User: What chemical problem does this site on the NYN domain-containing protein from Actinomycetota pose for a nanobody?

Reply: It mixes charged side chains with hydrophobic ones. A binder has to cover greasy surface while finding partners for any polar groups it takes away from water. The structures and binding effects discussed here, however believable, are computed rather than measured.

User: Here is the target: MRRVRVYVDGFNLYHGMKAQFGRAFHWLDLEALGRTLLRPGQRLDLVRYFTARVREHDAGRRRQVTYLEALHAFCALVETQEGRFQQKTCRCFACQATWTTYEEKETDVNLAVALVEDAALDRFDIALIVSADSDLCPAIRAVRRIRPGSKIIAIFPPKRHSDELKRTADAVYWLGRDKLRQSQLPPEVITPSGIKLTRPSYWG

And the starting nanobody, numbered sequentially rather than by an antibody scheme: QVQLQESGGGLVQPGGSLRLSCAASGDTSTILKMGWYRQSPGKQRELVATITVYGNTNHVYSVKGRFTISRENAKNAWYLQMNSLKPEDTGVYYCHARLLGPQFSWGQGTQVTVSS

In silico complex, binder last:
């Protein structure tokens, strides 16, 4: 069986789905989605989900936390890597006012490092990259140098594409409505501790 | 459709070791991820470690370097090797299996007590 790992650029996927389908498909079972992208003779070994915590509204943050908890409760093969926020206290030189700001760590850097590290450690035969961010092309080229026998497939979110990724990857696929619709988490997900997590009404 | 049975708990002094075992029976081909949880007195059940059917492991920070989860596919069993035990590791340890679909299964629990 050919070993498949899926690398998901969370914000790139989110924005692609939002651009074409609004909020309809954000309650996404990433493991089910990964399975729909496999061909005969391929095995889904891991889905790596790269995101950062949303700093906007309390409601947006609560929805993200609910989704991540539901994803981990329902899925067996999904691993999340979140960018961190670094809290800084800033001071205005002129007026001595202070305020708090947050610095996001780039999720695309985390994805690129993970992809190259996994290749160097011989952890996949095929990598599916769910993103249209051409900034990932150097990582793909590094994988090709380290593991020339591996295959890298770019999976473009809705309304997203990159000509550079298309030229750099071994193949491309466009995500459509059907795969997203059939890959939704149940409206309610029960955690191992018995807590019910419900799809946010804002999403759908 | 999957039954889990733990063994290997007991009383041990600080700094000691225990090895917990979980044996699975029934529809074991549906198991995608195995794990250990624990519940200390007065606290909620918490994750300790997981291993997928493909060997990817995860350990929570408080046990990293001291506990090791492993599996034996031929026996449908997984293990938690617990070294350098501390009093705060005391609790009931449960094995857990995540199955294909929205299902999971729990064992009955085994008591681990770390005390002088």
């Amino acid at each position: 069986m050919r070993r498949v790992r899926v690398y998901v650029d969370g914000f790139n996927l989110y924005h692609g789905m939002k651009a074409q389908f609004g909020r309809a498909f954000h309650w996404l079972d990433l493991e089910a989605l990964g399975r729909t992208l496999l061909r005969p003779g391929q095995r889904l070994d891991l889905v790596r989900y790269f995101t950062a915590r949303v700093r906007e509204h309390d409601a947006g943050r609560r929805r993200q936390v609910t989704y991540l908890e539901a994803l981990h409760a329902f899925c067996a093969l999904v691993e999340t890597q979140e960018g961190r926020f670094q809290q800084k206290t800033c001071r205005c030189f002129a007026c001595q006012a202070t305020w708090t700001t947050y610095e996001e760590k780039e999720t695309d850097v985390n994805l690129a490092v993970a992809l190259v590290e996994d290749a160097a450690l011989d952890r996949f035969d095929i990598a599916l990259i769910v993103s249209a961010d051409s900034d990932l092309c150097p990582a793909i080229r590094a994988v090709r140098r380290i593991r020339p026998g591996s295959k890298i497939i770019a999976i473009f979110p809705p309304k997203r594409h990159s000509d550079e990724l298309k030229r750099t990857a071994d193949a491309v696929y466009w995500l459509g409505r059907d795969k997203l619709r059939q890959s939704q988490l149940p409206p309610e997900v029960i955690t191992p501790s018995g807590i019910k997590l419900t799809r946010p009404s804002y999403w759908g | 459709q999957v039954q889990l049975q733990e063994s290997g708990g007991g009383l041990v002094q600080p700094g000691g070791s225990l090895r917990l075992s979980c044996a699975a029976s029934g529809d074991t081909s549906t198991i995608l991820k195995m794990g250990w949880y624990r519940q200390s007195p007065g606290k909620q059940r918490e994750l300790v470690a997981t291993i997928t059917v493909y060997g990817n492991t995860n350990h929570v920070y408080s046990v990293k370097g001291r506990f090791t989860i492993s599996r034996e596919n031929a026996k449908n069993a997984w293990y938690l090797q617990m070294n350098s035990l501390k009093p705060e590791d005391t609790g009931v340890y449960y094995c857990h299996a995540r199955l294909l679909g929205p299902q999971f299964s729990w064992g009955q629990g085994t008591q681990v007590t770390v005390s002088s």

What does L32F/Y54L/F104H do, with one mutation in each of the binder's CDRs?

Reply: The start has no reliable pose, so the old residues have no assignable contacts. The variant scores below it and is no more firmly placed, leaving the cause unclear. The start remains the reference, the design each step builds on and is compared with.

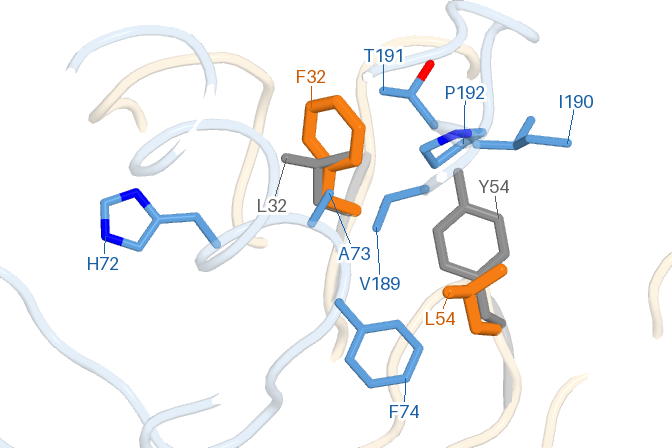
Y54L and L32F near target H72, A73, F74 and P192, with the old binder laid onto the new pose, old side chains gray, new ones orange and target residues blue. In every panel, a dashed line is a polar contact in that particular model; a bond that most other predictions lack is treated as absent in the text.

User: What about N56D in CDR2?

Reply: N56 likewise has no dependable contacts. Predicted affinity rises sharply, and this becomes the reference. A defined pose appears, with D56 forming salt bridges to target R5, R48 and R123 and packing against L46. Aspartate is about the size of asparagine, so the gain probably comes from placing a negative charge among arginines.

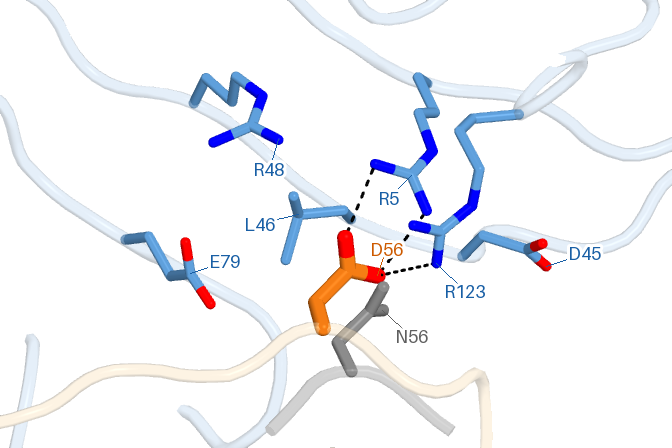
N56D with target R5, L46, R48 and R123.

User: And Y54Q/G55D, just beside it?

Reply: Y54 lies against target R43, D45 and L77 and hydrogen-bonds to the backbone of R123, which G55 only grazes. The pair comes out far behind in the prediction, with no trustworthy pose. Losing the ring or crowding the glycine's position could each be responsible.

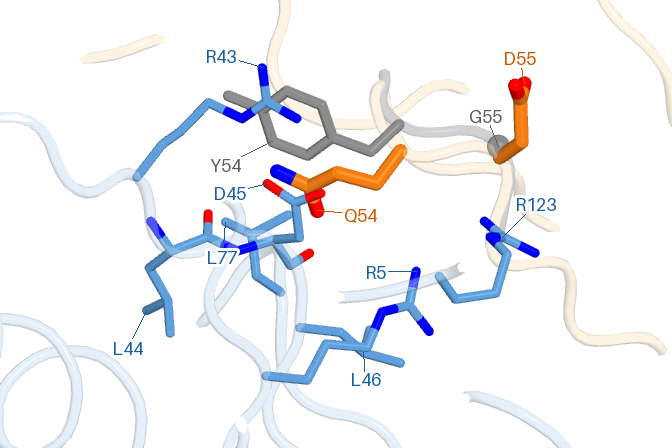
Y54Q and G55D on the earlier pose, near target R43, D45, L77 and R123.

User: How does Y54E/D56N/T57N fare?

Reply: It replaces that tyrosine, the salt-bridging aspartate and T57, which brushes target E79. It is greatly inferior by the score, and the pose becomes uncertain. An acid at 54 evidently cannot rescue this combination, perhaps because it would sit near target D45, but the three effects cannot be separated.

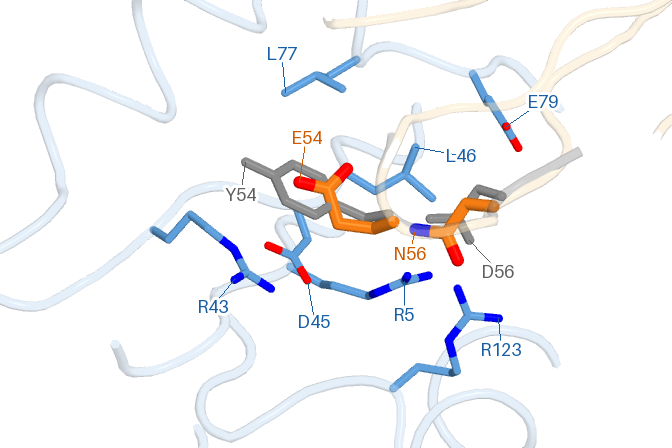
Y54E and D56N on the earlier pose, near target R5, R43, D45 and R123.

User: What if those positions become Y54W/D56Y/T57A?

Reply: The same contacts are at stake: Y54's packing, D56's salt bridges and T57's light touch. The variant scores far below the reference and has no convincing placement. Aromatic bulk presumably cannot replace the charge pairing, though no single mutation can be blamed.

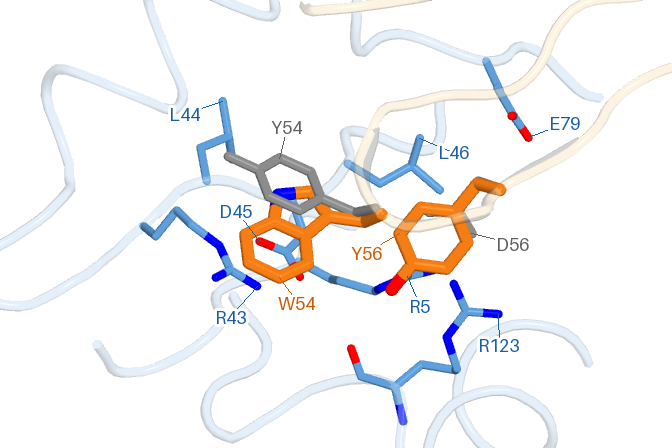
Y54W and D56Y on the earlier pose, near target R5, R43, L46 and R123.

User: What does removing one methyl group do, as in T52S?

Reply: T52, also in CDR2, packs against target L77. The mutation is predicted to diminish binding greatly. Serine scarcely reaches L77, and binder D56 loses its packing against target L46. The methyl may both fill a small hydrophobic space and help seat the loop.

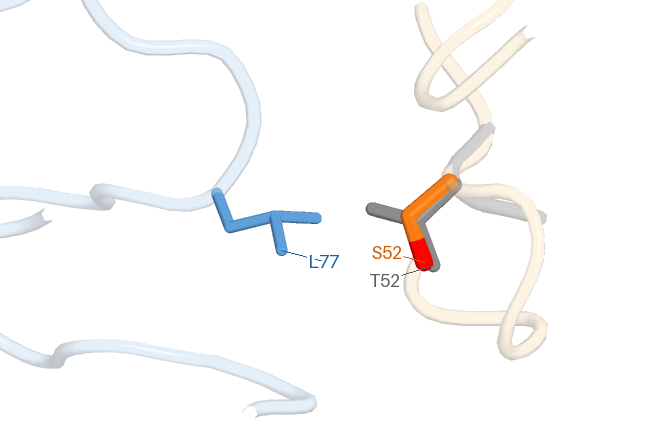
T52S beside target L77, with the old binder laid onto the new pose.

User: And K33H in CDR1?

Reply: K33 rests against target A76. Predicted affinity falls steeply, and no reliable pose remains. A rigid ring may fit poorly where a slender, flexible chain lay, although losing the positive charge could matter too.

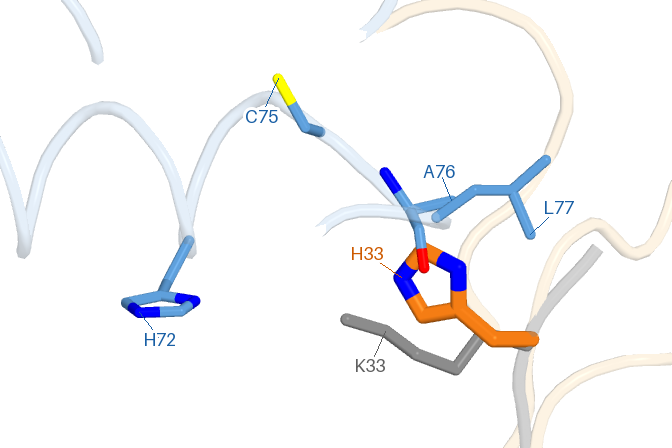
K33H on the earlier pose, near target C75, A76 and L77.

User: What happens with G101K/F104H in CDR3?

Reply: Neither old residue holds a consistent contact with the target. The pair comes out ahead in the prediction and becomes the reference. H104 packs against target P192, while K101 finds no lasting partner. That contact suggests a contribution from histidine, but lysine could act indirectly through the loop's shape.

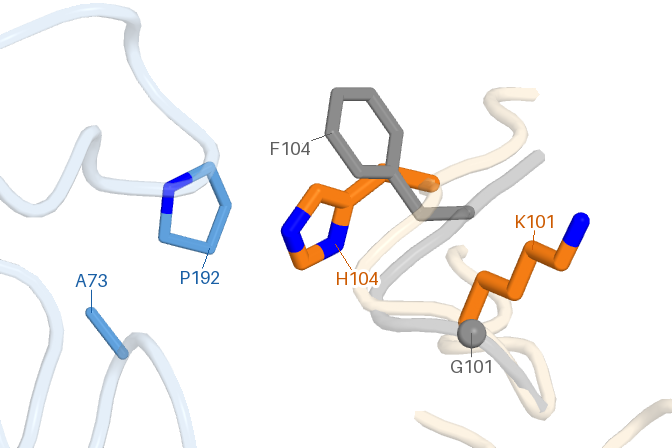
F104H and G101K with target A73 and P192.

User: What about reverting with D56N alone?

Reply: In this reference, D56 pairs with target R5 and R123 and packs against L46. The reversion scores far below it. Asparagine keeps the packing and hydrogen-bonds to R5, but the salt bridges are gone. With shape nearly unchanged, charge is the likely difference.

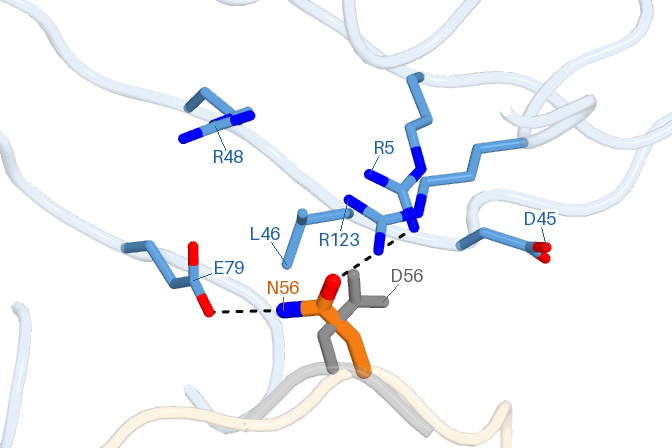
D56N with target R5, L46, R48 and R123.

User: How does R98Q in CDR3 compare?

Reply: R98 hydrogen-bonds to the backbone of target F74 and packs against A76. The prediction is essentially level, so the reference stays. Q98 keeps the packing and bonds instead to the backbone of target H72 and A73. Binder H104 gains a backbone bond to that alanine, while binder Y37 loses contact with target P192. These exchanges may cancel out.

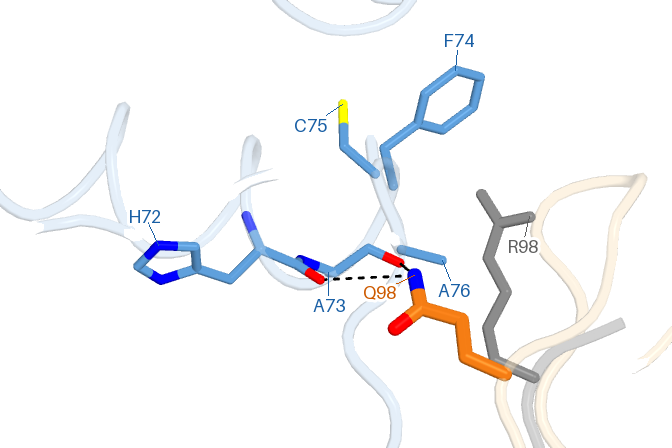
R98Q with target H72, A73, F74 and A76.

User: And Y54M/T57E/R98K?

Reply: This alters Y54's packing against target R43, D45 and L77, T57's slight contact with E79, and R98's hold on F74 and A76. It is far inferior by the score, with no dependable pose. Losing the tyrosine or putting an acid near target E79 might explain it, but lysine's part is unknown.

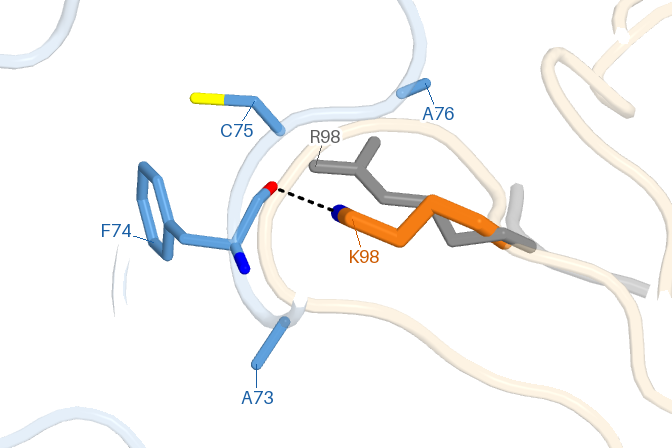
R98K with target A73, F74, C75 and A76.

User: What does R98Q/L100R/P102G do to CDR3?

Reply: R98 has the contacts just described, L100 has no persistent partner, and P102 packs against target F74. The combination is predicted to boost binding and becomes the reference.

Q98 bonds to the backbone of target H72, A73 and C75 and still packs against A76. G102 forms a backbone-to-backbone hydrogen bond with target F74, and R100 lies against target R35 despite their like charges. Binder K101 now packs against F74 and H104 bonds to A73's backbone, though binder Y37 leaves target P192.

Replacing proline frees a backbone NH and loosens the loop, which may let it fit the helix end. Since R98Q alone is neutral, the gain seems to need at least one of the other mutations.

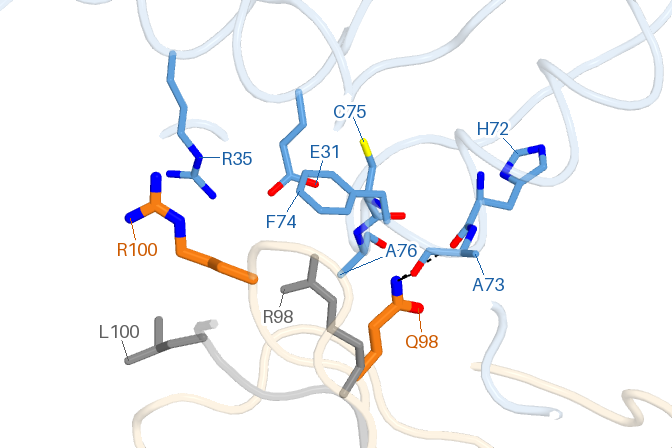
R98Q and L100R with target R35, H72, A73, C75 and A76.

User: Does R100Y change anything?

Reply: R100 touches target R35, positive against positive. Predicted affinity holds about steady, and the reference keeps arginine. Tyrosine preserves the packing without the like charge, and binder H104 adds packing against target A73. Any repulsion is probably minor or offset by the contact.

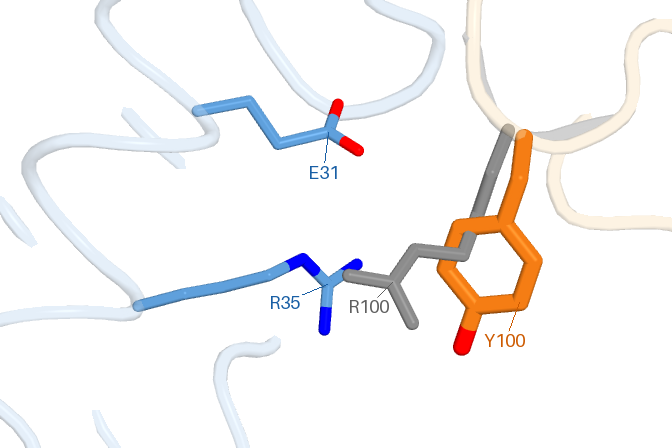
R100Y with target E31 and R35.

User: What about K33Y/H104L?

Reply: K33 packs against target A76, while H104 bonds to A73's backbone and rests on P192. The variant comes out well behind in the prediction, by a wide margin, and its pose is unresolved. A ring at 33 may again fit badly, and leucine's side chain cannot hydrogen-bond, so either mutation could be responsible.

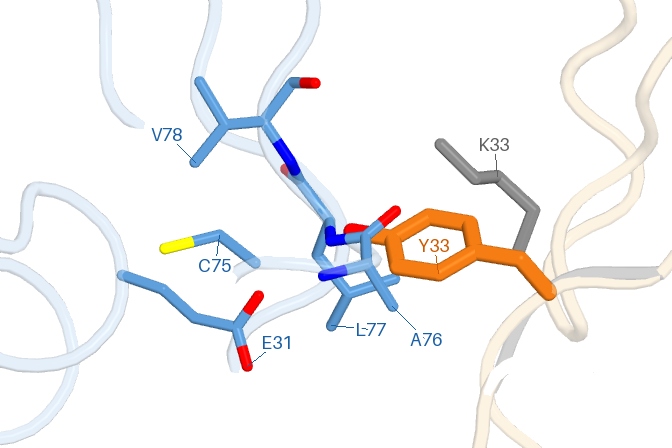
K33Y on the earlier pose, near target E31, A76 and L77.

User: And L32E/K101P?

Reply: L32 in CDR1 packs against target A76 and L77, and K101 against F74. The pair scores below the reference. E32 keeps the A76 contact and gains a salt bridge to target R35, but loses L77 and sits near the like-charged E31. P101 hardly reaches F74. Binder R100 comes off R35, while H104 adds packing against A73. Lost packing and repulsion plausibly outweigh the gains.

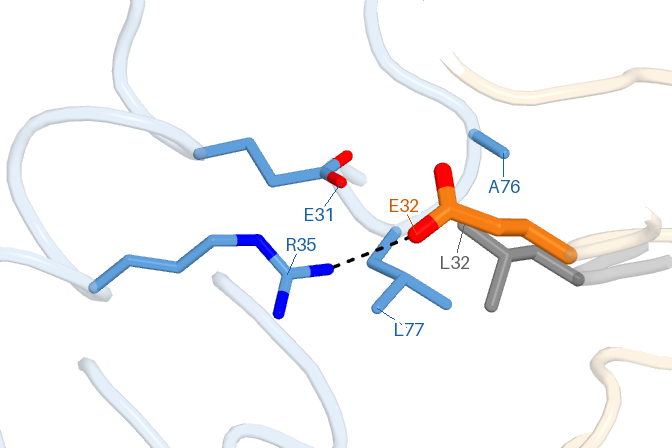
L32E with target E31, R35, A76 and L77.

User: Which design is best overall?

Reply: The one carrying N56D/R98Q/L100R/G101K/P102G/F104H. It scores far above the start and has a confidently modelled interface.

Its sequence is: QVQLQESGGGLVQPGGSLRLSCAASGDTSTILKMGWYRQSPGKQRELVATITVYGDTNHVYSVKGRFTISRENAKNAWYLQMNSLKPEDTGVYYCHAQLRKGQHSWGQGTQVTVSS

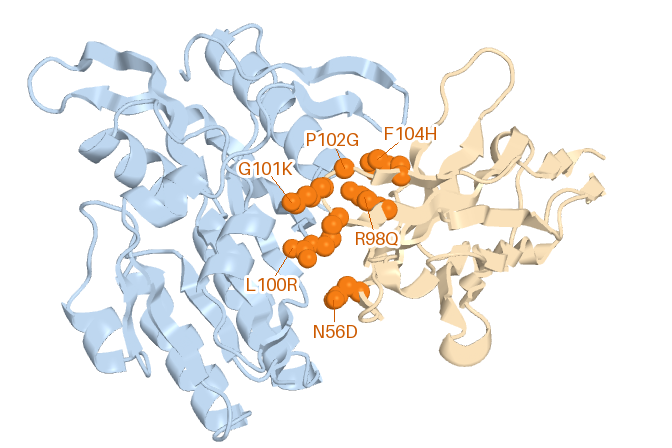
The final complex, with the target pale blue, the binder pale orange and side chains that differ from the start as orange spheres.

User: So what does this target want from a binder?

Reply: The predictions most clearly favor aspartate at binder position 56, facing target R5, R48 and R123. Around target A76 and L77, they favor threonine at 52, lysine at 33 and, less certainly, leucine at 32. Tyrosine at 54 also looks worth keeping, though it is only ever replaced alongside other mutations.

In CDR3, they favor hydrogen bonds to the target backbone from H72 to C75, supplied by Q98, G102 and H104. Binder K101 covers target F74, and binder H104 and framework W106 cover target P192. Position 100 accepts arginine or tyrosine.

They argue against neutralizing 56, trimming 52 or putting a ring at 33, and more tentatively against an acid at 32, where a salt bridge comes with lost packing and a nearby like charge.